# Nanobody variants against a protein adenylyltransferase

Target protein adenylyltransferase: MGFRKYKYNQIHRTSAMNLEELLRSRRAEILAIAEKYGVRNVRIFGSVARGEADDESDVDLLVEPMPGFTLLKSSAMSRELERLLGRRVDVVSERGLRERIRDRVLKEAVPL

Starting nanobody, numbered sequentially along the chain: EVQLVESGGGLVQAGGSLRLSCVASGIIVSETALAWYRQPPGNERDWVATIANKLKLYADSVKGRFTVSRDNAKNTLYLQMNSLEPEDTATYYCWDVDRQIWGQGTLVTVSS

A model of the two together, with the target as the first chain:
């Protein structure tokens, strides 16, 4: 059921800061996948953007959809990014944000 | 200033092969997410392929027939097109995904 947080120094070193570095190092590949699925303006939100992520955290990406983007493509994009990054990835379209959280997400989102 | 200059287009018979080149200046091809698009006559530009680091992605319509690659020493992106079909007739464009810069295009005509 996922990794224990008990690999002492190894787990500590895979905190939010390391995950942000992983995303930066894979930035070109993430953008290539985004191009395939017809989205742009890829941003990070959620626990990674807030500096609260650990080695069990999801990666939350906010995208601007181009014409033809669908929920099926969003799911396919998430799966491809999970394969690339080795962890769960949620891809959320800007237009799919629930009104209740929209302002908070847009405020906290940072460019990839 | 970033410039992308495509070449290698021409007239080819169906079933034939053609290699397109995109010579870049002002960027480092090996560090950049780069894509090929094509615009069939009277139609919109369609995504064809993207390369970023070692990741290569293709539209379903060209998968297995086209290969994207690059030569880092020449700072050049390539599109090898095999088993060409009349439906592949289009102007082919090089695209810098991050900087959103187009090349001028090179025309490919595939005859029956």
């Amino acid at each position: 059921m996922g990794f224990r947080k008990y690999k002492y120094n190894q787990i500590h070193r895979t905190s939010a800061m390391n995950l942000e570095e992983l995303l930066r190092s894979r930035r070109a590949e993430i953008l290539a996948i985004a191009e395939k699925y017809g989205v742009r303006n890829v941003r990070i939100f959620g626990s990674v953007a807030r500096g609260e992520a650990d080695d069990e955290s999801d990666v939350d990406l906010l995208v601007e959809p181009m014409p033809g983007f669908t929920l099926l493509k969003s799911s396919a994009m998430s799966r491809e990014l999970e394969r690339l990054l080795g962890r769960r990835v949620d891809v959320v379209s800007e237009r799919g944000l629930r009104e209740r959280i929209r302002d908070r997400v847009l405020k906290e989102a940072v460019p990839l | 200033e970033v410039q992308l200059v495509e070449s290698g287009g021409g007239l080819v018979q169906a079933g034939g092969s053609l290699r397109l080149s995109c010579v870049a200046s002002g960027i480092i091809v090996s560090e950049t997410a780069l894509a090929w698009y094509r615009q069939p006559p009277g139609n919109e530009r369609d995504w064809v392929a993207t390369i970023a680091n070692k990741l290569k992605l293709y539209a379903d319509s060209v998968k297995g027939r086209f290969t994207v690659s690059r030569d880092n020493a020449k700072n050049t992106l390539y599109l090898q097109m095999n088993s060409l079909e009349p439906e592949d007739t289009a102007t082919y464009y090089c695209w810098d995904v991050d900087r959103q810069i187009w090349g001028q295009g090179t025309l490919v005509t595939v005859s029956s």

All structures and effects on binding described here are computed predictions, not measurements.

## Threonine 50 to phenylalanine, asparagine 53 to histidine

The starting nanobody is the first template, the design that variants are built on and compared with. In its CDR2, Thr50 rests against target Ala32 and Asn53 against target Glu29. The variant shows a large predicted loss and is set aside. It has no reliable placement on the target, perhaps because the rings crowd a closely fitted helix.

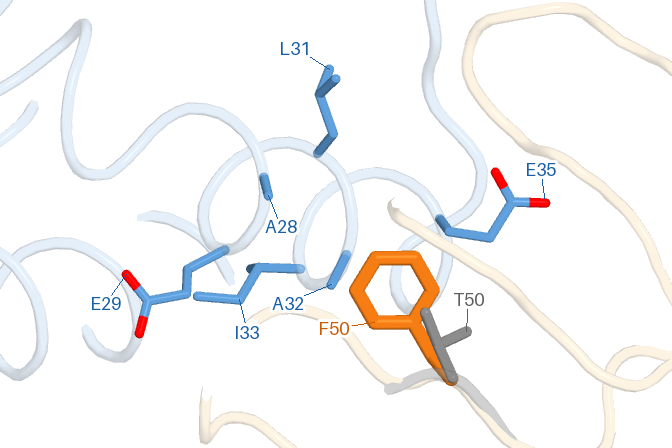
Threonine 50 to phenylalanine, overlaid on the template pose near target Ala32, with the old side chain gray, the new one orange and target residues blue. These views use one predicted model apiece and draw its polar contacts as dashes; only those that persist from model to model count as bonds in the text.

## Alanine 33 to tyrosine, leucine 57 to arginine

Ala33 in CDR1 grazes target Ala28, while Leu57 in CDR2 lies across target Ala32, Ile33 and Lys36. This pair underperforms badly in silico. Its position is uncertain, but arginine would bring a positive charge toward target Lys36, and tyrosine may be too large.

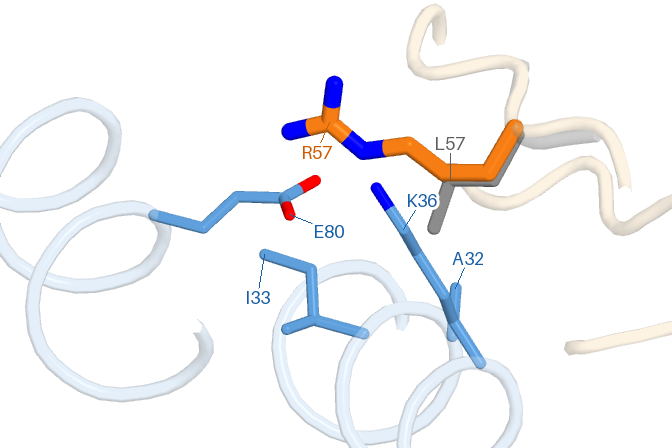
Leucine 57 to arginine, overlaid on the template pose with target Ala32, Ile33 and Lys36.

## Asparagine 53 to isoleucine, leucine 55 to glycine, aspartate 98 to phenylalanine

Asn53 and Leu55 both meet target Glu29, and Leu55 also covers target Ile33. In CDR3, Asp98 forms a salt bridge with target Arg27 and touches target Leu31. A large loss is predicted. No dependable complex emerges; glycine's removal of a hydrophobic side chain is one possible cause.

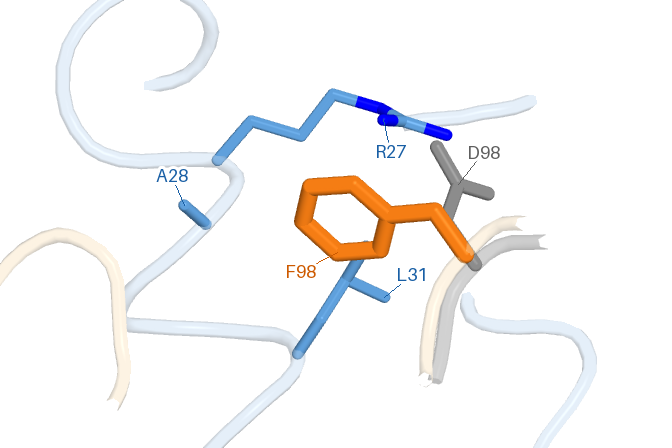
Aspartate 98 to phenylalanine, overlaid on the template pose with target Arg27 and Leu31.

## Alanine 52 to glutamate, leucine 55 to asparagine, valine 97 to isoleucine

Ala52 sits against target Ala28 and Glu29, Leu55 against target Glu29 and Ile33, and Val97 in CDR3 against target Leu31 and Glu35. The variant falls far below the template in silico. Its contacts are unresolved, though the new glutamate could repel target Glu29, and asparagine is a poor partner for isoleucine.

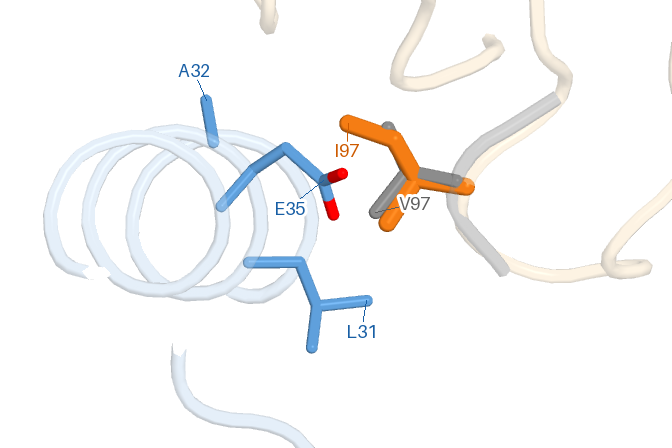
Valine 97 to isoleucine, overlaid on the template pose with target Leu31 and Glu35.

## Leucine 57 to methionine, aspartate 98 to valine

Leu57 spans target Ala32, Ile33 and Lys36, and Asp98 pairs with target Arg27. Together the mutations bring a large predicted loss. The binding mode becomes uncertain. Methionine stays hydrophobic but is more flexible, and valine cannot form a salt bridge; either might contribute.

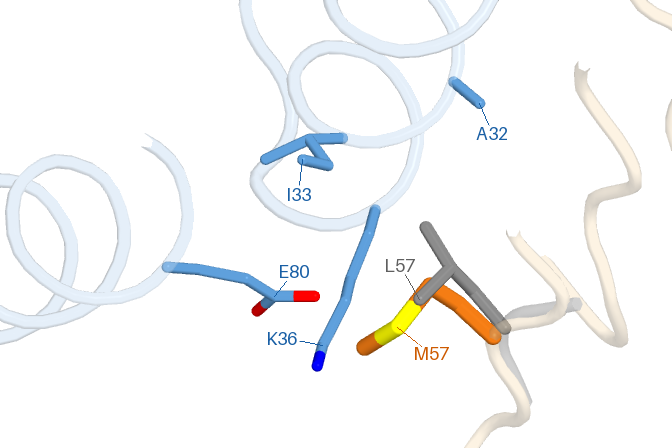
Leucine 57 to methionine, overlaid on the template pose with target Ala32, Ile33 and Lys36.

## Leucine 57 to tyrosine, tryptophan 95 to asparagine, valine 97 to phenylalanine

Trp95 in CDR3 hydrogen-bonds to target Glu35, which Val97 also touches, and Leu57 covers the adjoining helix surface. This variant underperforms by a wide margin in silico. It cannot be positioned reliably, possibly because short asparagine no longer reaches the glutamate or the new rings lack room.

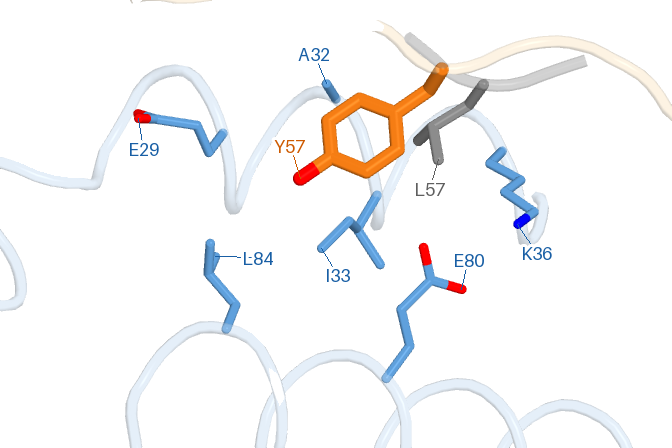
Leucine 57 to tyrosine, with target Ala32, Ile33 and Lys36.

## Isoleucine 28 to serine, alanine 52 to serine, glutamine 100 to lysine

The nanobody's Ile28, in CDR1, makes no lasting contact. Ala52 meets target Ala28 and Glu29, and Gln100 in CDR3 brushes target Arg40. The result is a predicted loss, and the template stays. The nanobody shifts to another pose, with Ser52 grazing target Met66 and neither Ser28 nor Lys100 consistently engaged. A hydroxyl at 52 may suit the original snug site poorly.

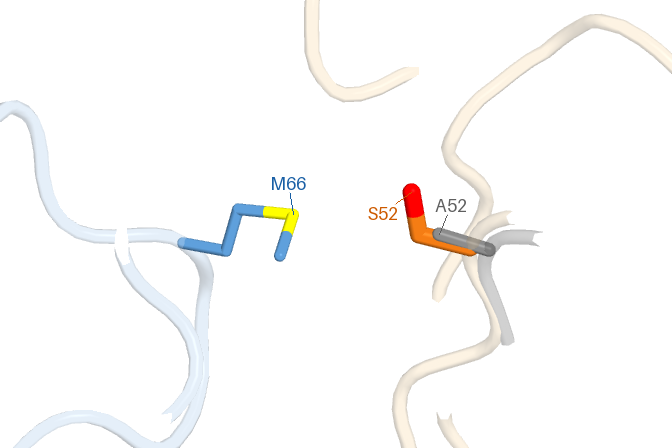
Alanine 52 to serine near target Met66, with the template laid onto the new pose.

## Threonine 50 to leucine, asparagine 53 to phenylalanine

Thr50 and Asn53 face target Ala32 and Glu29, respectively. The predicted loss is large. No trustworthy pose results, as with the earlier enlargement of this pair, suggesting that at least one site has little spare room.

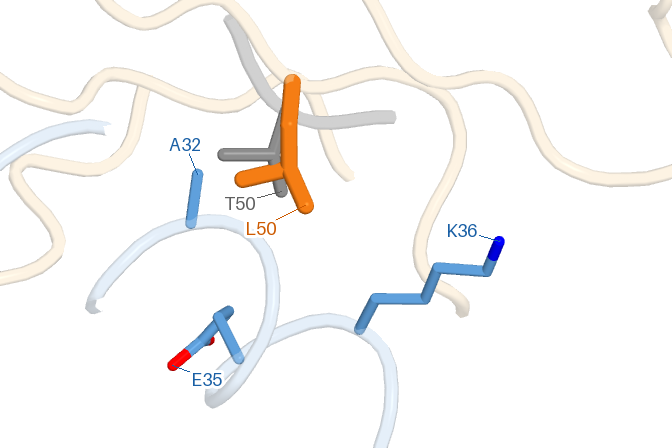
Threonine 50 to leucine, with target Ala32, Glu35 and Lys36.

## Alanine 33 to leucine, aspartate 98 to tyrosine, glutamine 100 to lysine

Ala33 and Gln100 lightly touch target Ala28 and Arg40, respectively, while Asp98 contacts target Arg27 and Leu31. In silico, the variant underperforms heavily. Without a settled pose the cause is unclear, although Lys100 could place a positive charge near target Arg40.

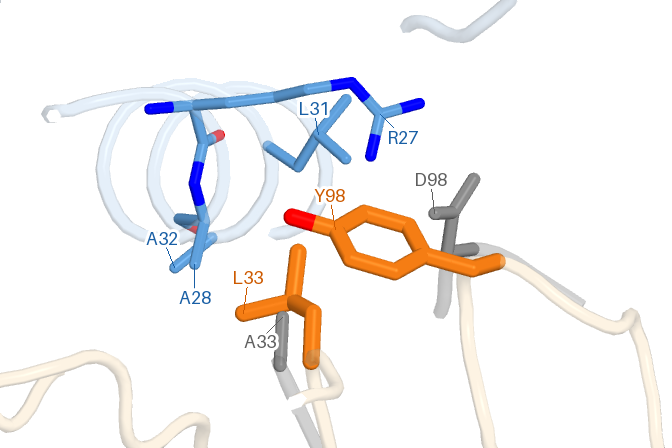
Aspartate 98 to tyrosine and alanine 33 to leucine, overlaid on the template pose with target Arg27, Ala28 and Leu31.

## Valine 97 to lysine, glutamine 100 to tyrosine

Val97 lies against target Leu31 and Glu35, with Gln100 at the margin by target Arg40. A large predicted loss follows. The arrangement is unresolved. Lysine might in principle pair with the glutamate, but it may fit the site less well than compact, nonpolar valine.

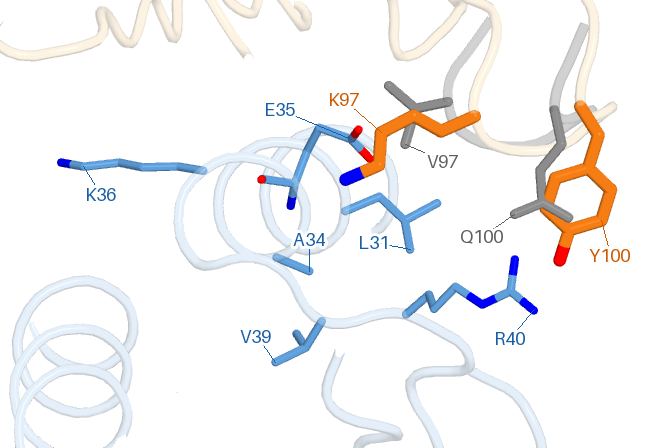
Valine 97 to lysine and glutamine 100 to tyrosine, overlaid on the template pose with target Leu31, Glu35 and Arg40.

## Asparagine 53 to arginine, leucine 57 to aspartate

Asn53 adjoins target Glu29, and Leu57 reaches target Ala32, Ile33 and Lys36. The template far outperforms this variant in silico. No credible complex is obtained, although both new charges complement nearby target residues. Hydrophobic coverage at 57 may matter more than charge pairing.

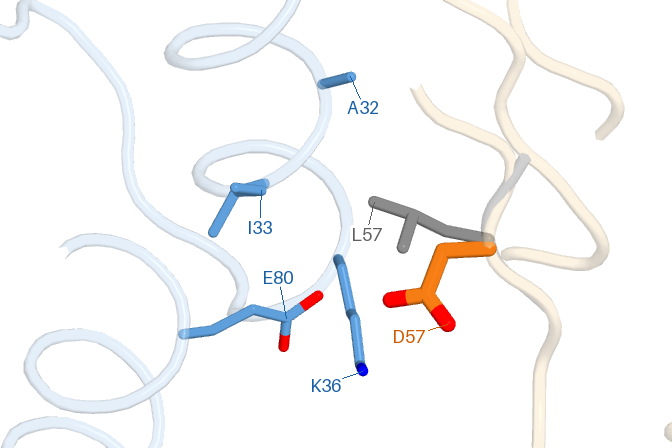
Leucine 57 to aspartate, overlaid on the template pose with target Ala32, Ile33 and Lys36.

## Leucine 55 to phenylalanine, aspartate 98 to serine

Leu55 rests on target Glu29 and Ile33, and Asp98 on target Leu31 beside its salt bridge. The mutations produce a large predicted loss. Placement is uncertain. Phenylalanine may be the wrong shape, while serine offers neither charge nor much nonpolar surface.

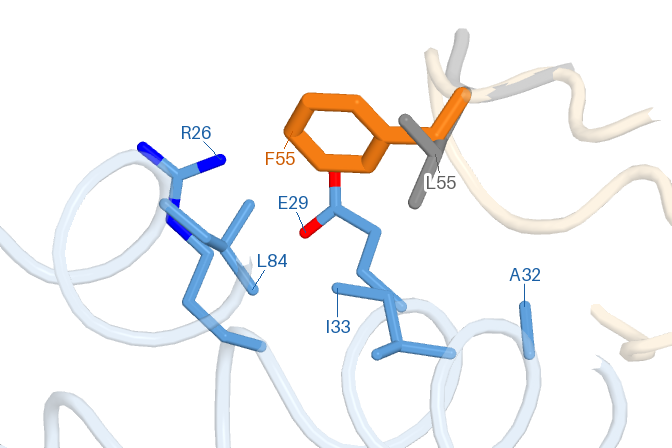
Leucine 55 to phenylalanine, overlaid on the template pose with target Glu29 and Ile33.

## Leucine 57 to glutamine, aspartate 98 to serine

Leu57 covers target Ala32, Ile33 and Lys36, and Asp98 engages target Arg27 and Leu31. Here too the predicted loss is large. No firm pose appears, plausibly because both replacements are poor partners for hydrophobic surfaces.

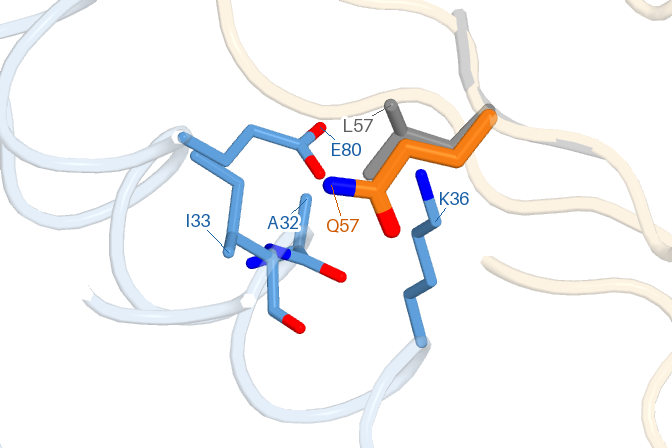
Leucine 57 to glutamine, overlaid on the template pose with target Ala32, Ile33 and Lys36.

## Leucine 34 to valine, lysine 54 to glutamate

Neither Leu34 in CDR1 nor Lys54 in CDR2 touches the target consistently. The variant shows a large predicted gain and becomes the template. Val34 and Glu54 also lack persistent contacts, so direct interactions do not explain the gain. Nearby, Asn53 now hydrogen-bonds to target Glu29, and Ala33 sits against target Ala28 and Ala32, suggesting that the loops may be better seated.

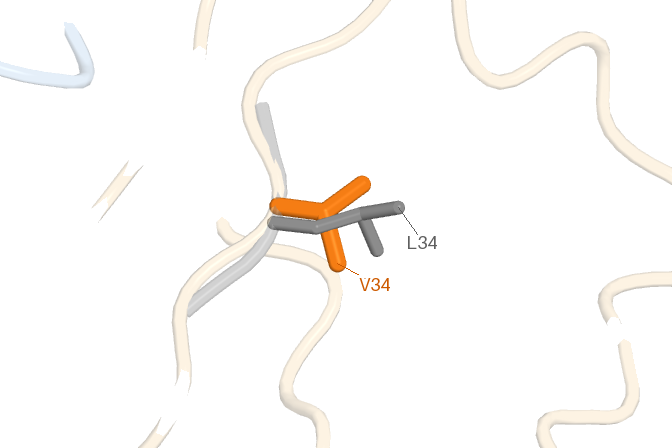
Leucine 34 to valine, with no target residue near enough to draw.

## Alanine 33 to leucine, asparagine 53 to aspartate, aspartate 98 to leucine

In the new template, Ala33 contacts target Ala28 and Ala32, Asn53 hydrogen-bonds to target Glu29, and Asp98 still meets target Arg27 and Leu31. The variant underperforms sharply in silico and is dropped. Leu33 contacts target Leu31 and Ala32, but Leu98 loses the salt bridge and only skims target Leu31. Asp53 lies near target Glu29, and the nanobody's Lys63 approaches target Lys36. Repulsion within these pairs probably contributes.

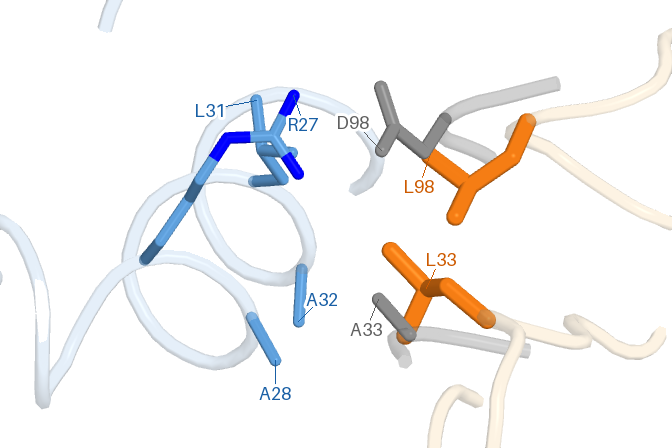
Alanine 33 to leucine and aspartate 98 to leucine, with target Arg27, Leu31 and Ala32.

## Alanine 33 to leucine, lysine 56 to isoleucine, aspartate 98 to tyrosine

Ala33 meets target Ala28 and Ala32, Lys56 in CDR2 has no regular partner, and Asp98 contacts target Arg27 and Leu31. This variant outperforms the template in silico and replaces it. Leu33 and Tyr98 both lie against target Leu31, Ile56 remains unengaged, and framework Trp47 gains contact with target Glu35. Nonpolar packing may compensate for the lost salt bridge. However, the same Leu33 and Tyr98 accompanied a large predicted loss alongside Lys100 on the starting template, so context appears to matter, and no single mutation can be credited.

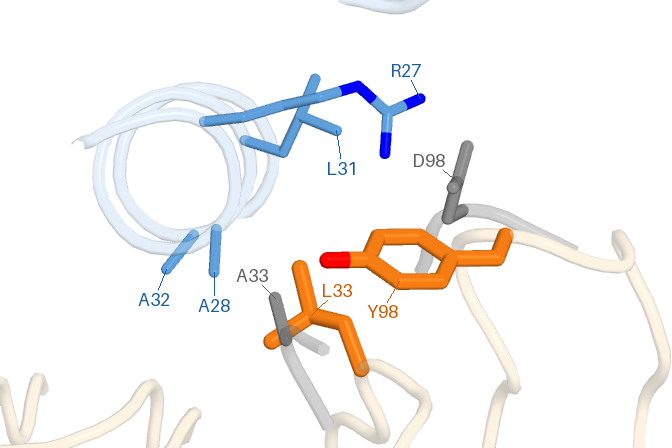
Alanine 33 to leucine and aspartate 98 to tyrosine, with target Arg27, Ala28 and Leu31.

## The final design and what the predictions favor

The last variant is the best overall, with a confidently modelled interface and a large predicted gain over the start. It carries Leu33, Val34, Glu54, Ile56 and Tyr98.

Final nanobody: EVQLVESGGGLVQAGGSLRLSCVASGIIVSETLVAWYRQPPGNERDWVATIANELILYADSVKGRFTVSRDNAKNTLYLQMNSLEPEDTATYYCWDVYRQIWGQGTLVTVSS

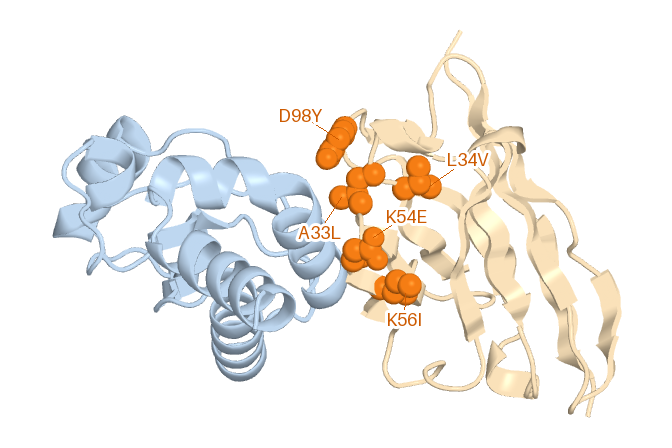
The final complex, with the target pale blue, the nanobody pale orange and side chains that differ from the start as orange spheres.

The predictions favor a close fit along the target helix from Ala28 to Lys36. The nanobody's small Thr50 and Ala52 meet target Ala32 and Ala28, while its Leu55 and Leu57 cover target Ile33. Its Leu33 and Tyr98 supply nonpolar surface for target Leu31, and a salt bridge to target Arg27 appears dispensable in this setting.

The target's glutamates take neutral hydrogen-bond donors: Asn53 for Glu29, and Trp95 and framework Tyr37 for Glu35. The nanobody's Val97 and Trp47 also rest against that second glutamate, and Trp47 and Leu57 against target Lys36.

The predictions argue against added bulk at nanobody positions 50 and 53, replacement of its Leu55, Leu57 or Val97, and like charges near target Glu29 or Lys36. Because mutations always came in groups, these preferences are inferences. Positions just off the interface also deserve attention, since the largest predicted gain came from the pair at 34 and 54.